Student: Which surface of the target does this binder cover? The target is the flagellar basal body P-ring formation protein FlgA from Roseobacteraceae, possibly just one domain of it.

Its sequence is: MFHNILIAVFMATPVWADGVVPTRTIRAAAIIQETDVILRADMKNSGYARLIDVVGQETRVVLYPGKPIGIDDIGPPAIVHRNQLVRISFSATGLQIVTEGRALERGAIGDLVRIMNLSSRATVFGQVQPDGSVKVSQ

The starting minibinder, 71 residues long, is: SPMTVIVNRKQNRNFMELLKLIGGKIEVDVERVAPDPQGRPRWLVTVREDDPEHRRRIAEFIRAIEAEQAQ

Backbone model:
């Protein structure tokens, strides 16, 4: 019993640093507000260590008070939302075509999301652009 | 009347995406044809569409493909 417990402890190397922790439970897909988080010193943390890197990010999972926010727990906020009308652009061979679609998925800049073209009802995949449009075809 | 174009793999992929964006009841037939001089595959794409606006967009894309091939 003790032998196996000691082996497990030594295999988990802690990282001691400042950590960003929630002050309350934060649901998934929420934007982290300044009042939602605080910085705590001298804690086991392999995730975020500065408030500036966390405030304004979007949660990917539920966050719990006092638990350090991990690298994969948050990310860029979605700028395309489910059911949102978006401009679809397609460019190939020097030709550009623009049409309109309805997003079937949420996505942040750079994400590949499914879009239903309004005129054809066909589903296409588009990459979210900084201006909120989606680009089809590489 | 049908519209046709011979395409390589990338052009075929792009043409199919364009047809999805145009929509409607576009009928498409794709038939492999003789390869290019480098042995790369090519296809004959045949499109049937009666809507004049859709035909104009498709014809514009076909002309762009043909211009690219002439380079």
């Amino acid at each position: 019993m003790f032998h196996n417990i000691l082996i497990a402890v030594f295999m988990a190397t802690p990282v001691w640093a400042d950590g960003v922790v929630p002050t309350r439970t934060i649901r998934a897909a929420a934007i982290i507000q300044e009042t939602d988080v605080i910085l705590r010193a001298d804690m086991k943390n392999s995730g975020y260590a500065r408030l500036i890197d966390v405030v304004g990010q979007e949660t990917r999972v539920v966050l719990y008070p006092g638990k350090p926010i991990g690298i994969d727990d948050i990310g860029p906020p979605a700028i395309v939302h489910r059911n949102q009308l978006v401009r679809i652009s397609f460019s190939a061979t020097g030709l550009q075509i623009v049409t309109e679609g309805r997003a079937l998925e949420r996505g942040a800049i750079g994400d590949l999301v499914r879009i239903m073209n309004l005129s054809s009802r066909a589903t296409v995949f588009g990459q979210v652009q900084p201006d909120g449009s989606v680009k089809v075809s590489q | 009347s049908p519209m046709t174009v011979i395409v390589n793999r990338k052009q075929n992929r792009n043409f199919m995406e364009l047809l999805k964006l145009i929509g409607g009841k576009i009928e498409v037939d794709v038939e492999r044809v003789a390869p290019d001089p480098q042995g790369r595959p090519r296809w004959l794409v045949t499109v049937r569409e009666d809507d004049p606006e859709h035909r104009r967009r498709i014809a514009e894309f076909i002309r762009a493909i043909e211009a690219e091939q002439a380079q």

Tutor: It covers a largely hydrophobic face of FlgA's strands, including Ile88, Phe90, Ala92, Leu95, Ile97, Val124 and Val136, along with the polar Asn117 and, in a loop, Ser120. The binder meets it through helix 1, with help from helix 2. Every structure and binding outcome we discuss is a prediction, with no measurement behind it. We compare each variant with the reference, the best design so far.

Student: What does V28T do?

Tutor: It scores about level with the reference, so the starting design stays. The binder's Val28 sits in strand 2, and neither it nor the similarly shaped, more polar threonine keeps up any contact with FlgA.

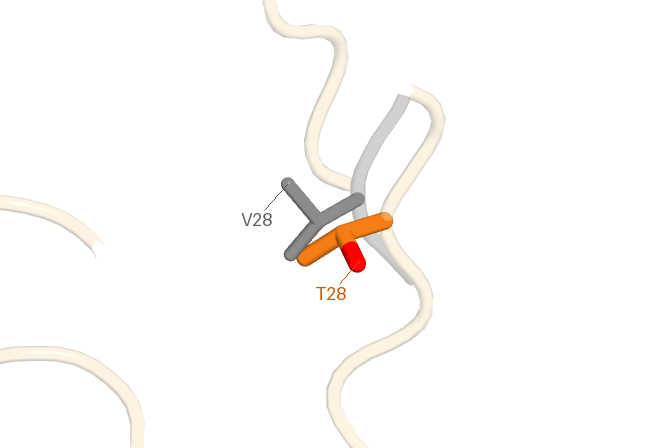
V28T is shown with the old side chain gray and the new one orange; target residues, blue in the close-ups, are too distant to appear here. Here and below, any dashes link polar atoms that lie close in one sampled model; only those that persist from model to model count as bonds in the text.

Student: And I65G?

Tutor: Computed binding is about unchanged, and the mutation is not kept. Ile65, in the binder's helix 2, only grazes the target's Thr93, so there may be little to lose, although the glycine variant cannot be placed reliably on FlgA.

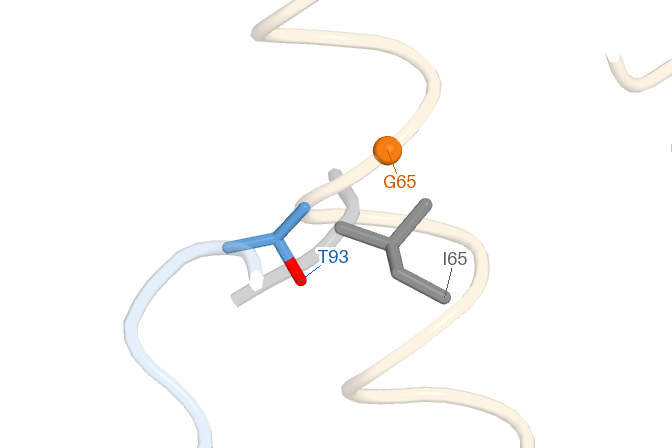
I65G is shown beside the target's Thr93.

Student: How does L21G fare?

Tutor: Predicted affinity falls. Leu21, in the binder's helix 1, nestles against the target's Ile88, Phe90 and Val124 and makes a backbone hydrogen bond to Asn117. The variant's position is uncertain, but glycine has no side chain to cover that patch, and its flexibility may also loosen the helix.

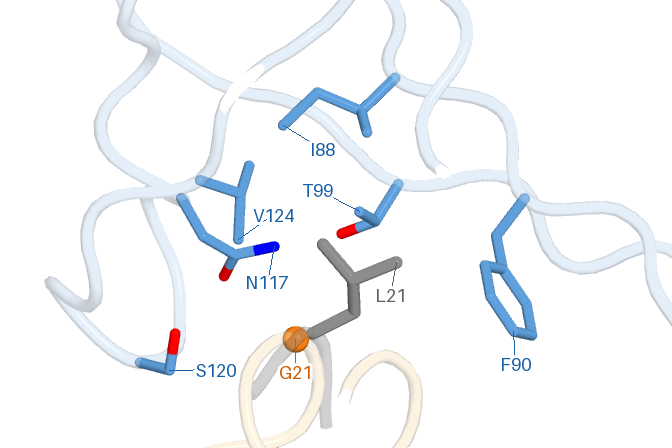
L21G is laid onto the reference pose, near the target's Ile88, Phe90, Asn117 and Val124.

Student: What about L21Y at the same position?

Tutor: It scores below the reference, so the binder keeps Leu21. No dependable binding arrangement emerges for tyrosine. Its rigid ring and polar hydroxyl plausibly fit poorly among the hydrophobic side chains that accommodate leucine.

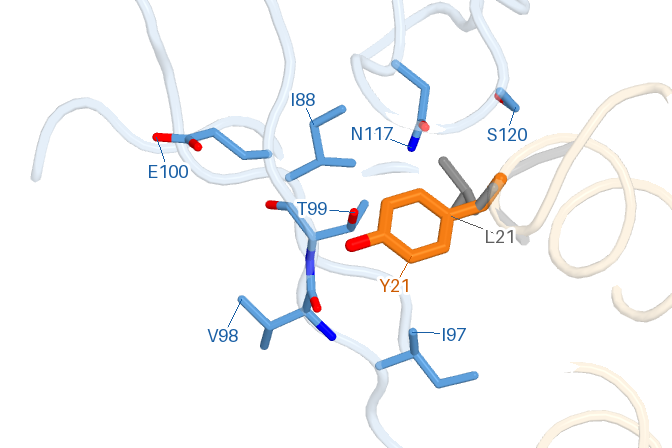
L21Y is overlaid on the reference pose, with the target's Ile88, Ile97, Thr99 and Asn117.

Student: What happens with E17N?

Tutor: Computed binding goes up, and this variant becomes the reference. In helix 1, the binder's Glu17 lies against the target's Phe90 and Val136. Asparagine keeps those contacts and adds a hydrogen bond to the backbone of the target's Ser137, while the binder's Leu21 now also reaches the target's Ile97. A shorter, neutral amide probably suits this hydrophobic edge better than a charged carboxylate, and it can donate a hydrogen bond.

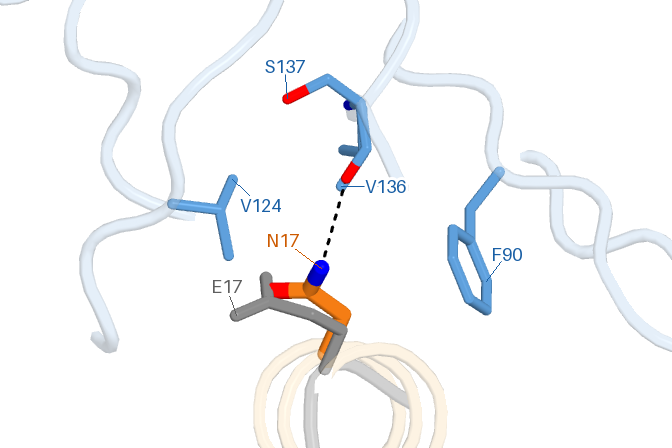
E17N appears with the target's Phe90, Val124, Val136 and Ser137.

Student: With Asn17 in place, what does R13P+L21G give?

Tutor: Predicted affinity falls sharply. In the reference, the binder's Arg13, in helix 1, rests on the target's Gln138 and hydrogen-bonds to its backbone, while Leu21 covers the hydrophobic patch. The variant has no trustworthy placement. Proline may distort the helix and glycine removes the leucine side chain, but their shares of the loss cannot be separated on this reference.

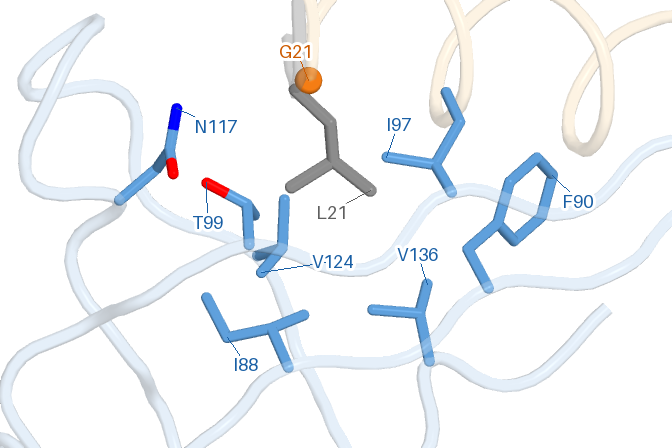
The L21G mutation of this pair is laid onto the reference pose, among the target's Ile88, Phe90, Ile97 and Val124.

Student: How about L18H?

Tutor: That scores far below the reference. The binder's Leu18, in helix 1, leans on the target's Ile97. Where the histidine variant sits is unresolved, but a polar imidazole is probably a poor partner for that hydrocarbon side chain.

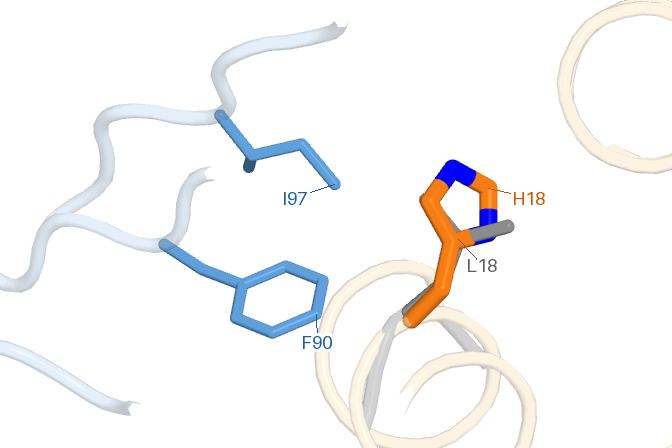
L18H is shown next to the target's Phe90 and Ile97.

Student: What comes of K20F?

Tutor: Computed binding goes down steeply. Lys20, in the binder's helix 1, lies along the target's Ala122 and Val124 and forms a backbone hydrogen bond to Ser120. Lysine can lay its flexible stem on a surface while leaving its charge in water. A rigid phenyl ring may be unable to follow that path, though the variant's contacts are too uncertain to tell.

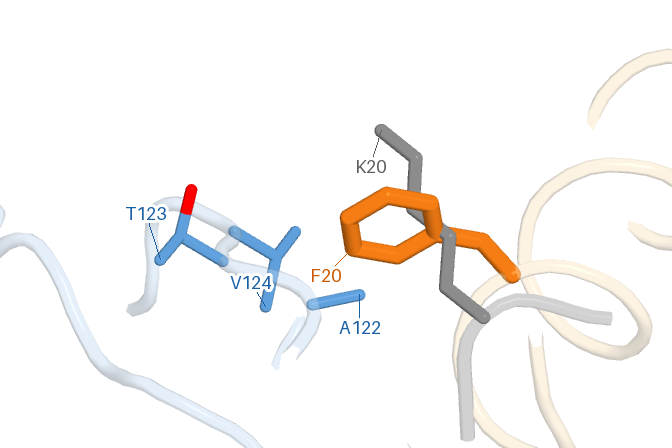
K20F is shown with the target's Ala122, Thr123 and Val124.

Student: And F61T, over in helix 2?

Tutor: Predicted affinity falls. The binder's Phe61 spreads across the target's Phe90, Ala92 and Leu95. With threonine no clear placement emerges. It is probably too small and polar to replace the ring, and it is also less comfortable in a helix.

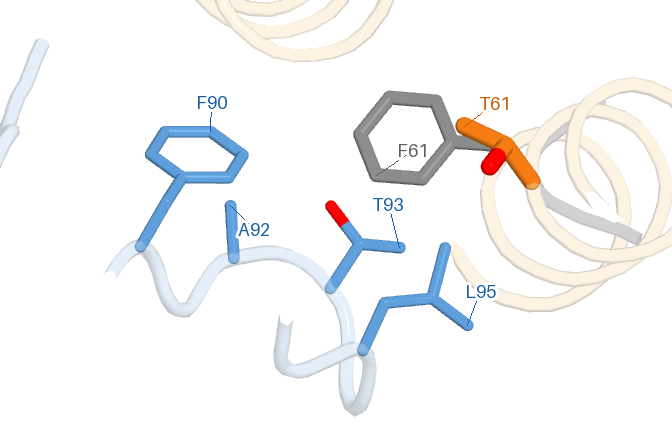
F61T appears beside the target's Phe90, Ala92, Thr93 and Leu95.

Student: What does L21W do?

Tutor: Predicted affinity falls a long way. The binder's Leu21 fits among the target's Ile88, Phe90, Ile97, Asn117 and Val124, and the tryptophan variant finds no settled position. Since glycine and tyrosine also lose, the site seems to need leucine's size and shape.

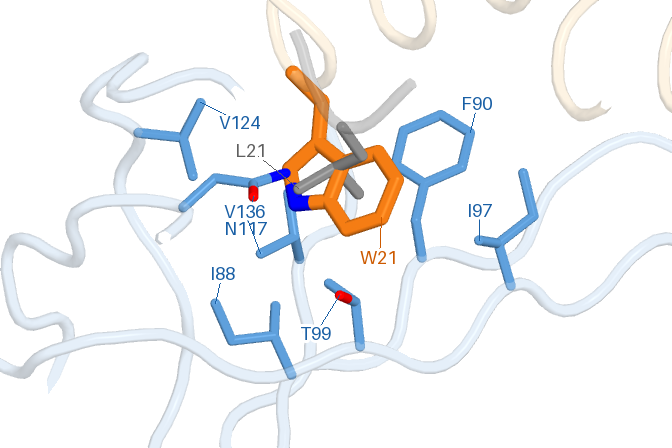
L21W is shown among the target's Ile88, Phe90, Ile97 and Val124.

Student: What does the charge reversal R40E do?

Tutor: Computed binding holds roughly steady, and the reference stands. Position 40 lies in a binder loop, where neither arginine nor glutamate has a lasting contact with FlgA, which likely explains the indifference.

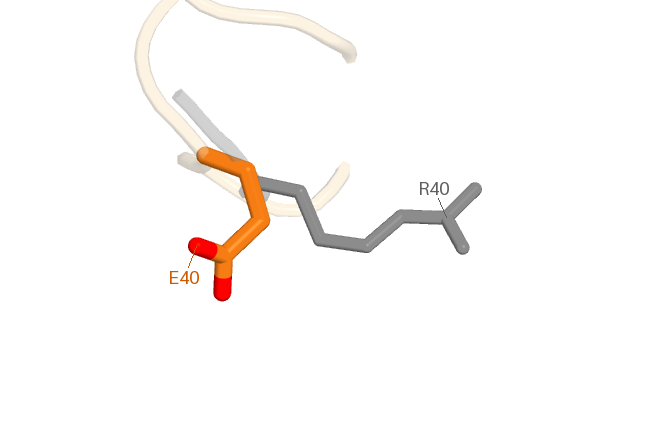
R40E is shown with no target residue near enough to draw.

Student: How does G23Y+F61L compare?

Tutor: It scores far below the reference. The binder's Gly23, in a loop, only brushes the target's Ser120, whereas Phe61 covers the patch around the target's Ala92. The variant's binding geometry is unclear. Tyrosine might strain a turn that needs glycine, and leucine might cover less than the ring does, but neither mutation appears alone to settle it.

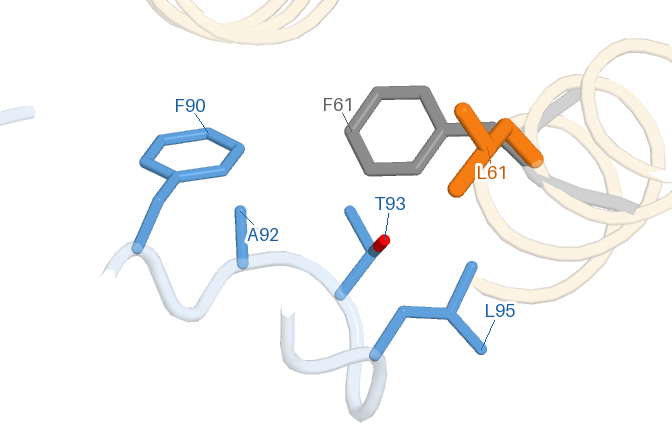
The F61L mutation of this pair is laid onto the reference pose, beside the target's Phe90, Ala92, Thr93 and Leu95.

Student: What about K10A+R13K?

Tutor: Predicted affinity stays about the same, so neither mutation is kept. Both sit in the binder's helix 1, near the target's Gln138. Alanine gives up Lys10's faint touch on that residue, and Lys13 still lies against it but lacks arginine's hydrogen bond to its backbone. That bond therefore seems dispensable here.

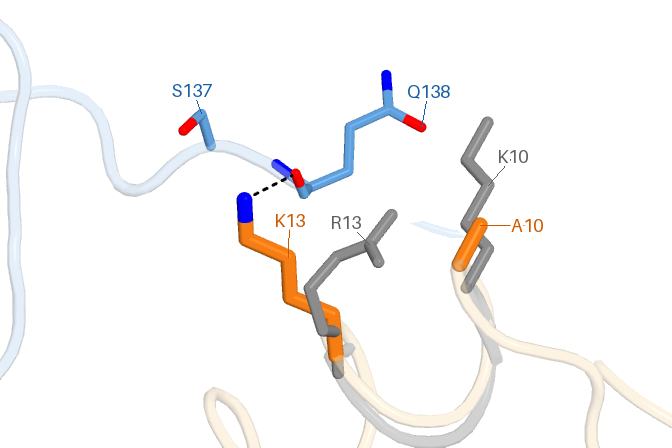
K10A and R13K are shown with the target's Ser137 and Gln138.

Student: And L18F+L21V?

Tutor: Computed binding goes down. The binder's Phe18 keeps leucine's contact with the target's Ile97 and adds Phe90. Val21 holds on to the target's Phe90 and Ile97, keeps the backbone bond to Asn117 and gains Val136, but loses Ile88 and Val124. Elsewhere, the binder's Asn14 leaves Phe90, and Lys20 loses its backbone bond to Ser120. The pair may shift how the helix sits, though neither mutation can be blamed individually.

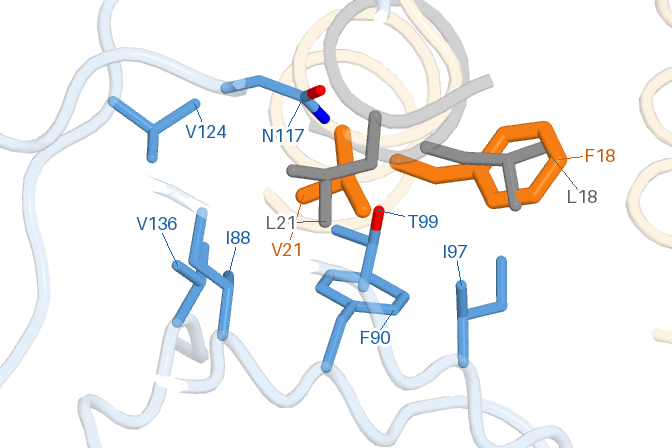
L18F and L21V appear among the target's Ile88, Phe90, Ile97, Val124 and Val136.

Student: What is the result for A64V?

Tutor: The variant scores below the reference. Ala64, in the binder's helix 2, skims the target's Thr93 and Leu95, and valine makes fuller contact with Thr93. The contacts do not explain the loss, although valine's weaker preference for helices might contribute.

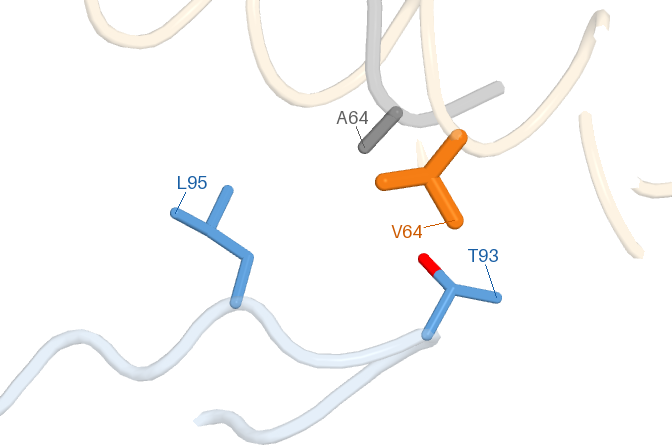
A64V is shown beside the target's Thr93 and Leu95.

Student: How does N14D fare?

Tutor: Predicted affinity rises, so Asp14 joins Asn17 in the reference. The binder's Asn14, in helix 1, touches the target's Phe90, Ala92 and Gln138. Aspartate retains only Ala92, and the binder's Leu21 loses the target's Ile97, so the contacts offer no reason for the gain. Possibly the negative charge steadies the helix near the binder's own Lys10 and Arg13.

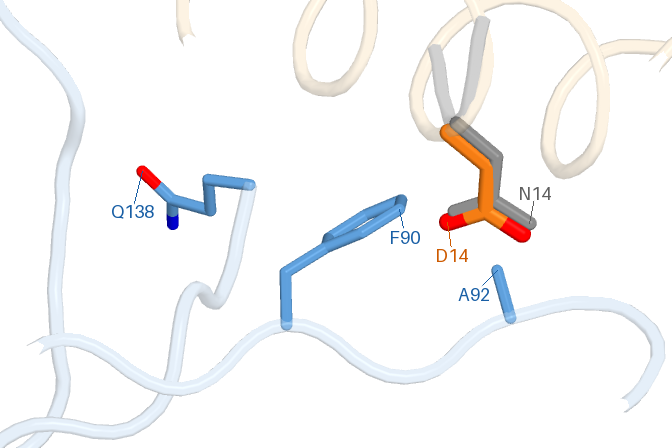
N14D appears with the target's Phe90, Ala92 and Gln138.

Student: What happens with L18A+I22W?

Tutor: Computed binding goes up, and both mutations are carried forward. In the binder's helix 1, Leu18 presses on the target's Phe90 and Ile97, while Ile22 hardly reaches Ser120. Afterwards, Ala18 makes only glancing contact, and Trp22 lies across the target's Leu95 and Ile97. The binder's Leu21 regains Ile97 and its Glu68 meets Thr93, while Glu60 leaves Leu95 and Phe61 leaves Phe90. Alanine may make room for the broad indole to take over the hydrophobic coverage, but the credit belongs to the pair.

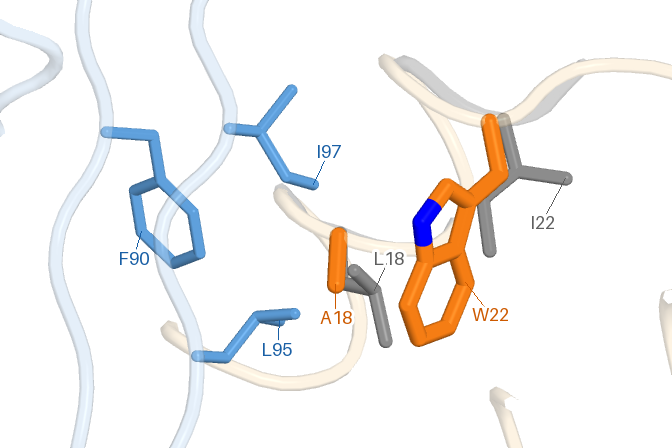
L18A and I22W are shown with the target's Phe90, Leu95 and Ile97.

Student: Which design is best overall?

Tutor: The one carrying N14D+E17N+L18A+I22W, which scores far above the start and has a confidently predicted interface.

Its sequence is: SPMTVIVNRKQNRDFMNALKLWGGKIEVDVERVAPDPQGRPRWLVTVREDDPEHRRRIAEFIRAIEAEQAQ

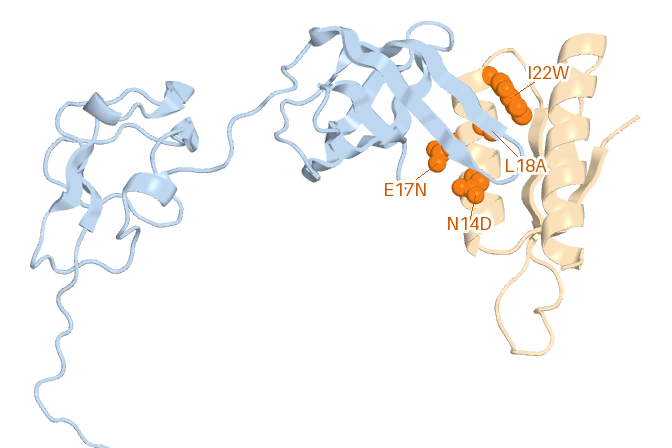
The whole final complex is shown with the target pale blue, the binder pale orange and the side chains that differ from the start as orange spheres.

Student: So what does this target want from a binder?

Tutor: The predictions favor closely fitted hydrophobic coverage of FlgA's strands. On the binder, that means leucine at 21 against the target's Phe90, Ile97 and Val124, phenylalanine at 61 over Ala92 and Leu95, and tryptophan at 22, paired with alanine at 18, over Leu95 and Ile97. Around that core they favor the binder's polar Asp14, an Asn17 that can hydrogen-bond to the backbone at the target's C-terminal end, and a flexible Lys20, with the backbone bonds to the target's Asn117 and Ser120 preserved.

They disfavor glycine, tyrosine or tryptophan at binder position 21, histidine at 18, phenylalanine at 20, threonine at 61 and valine at 64.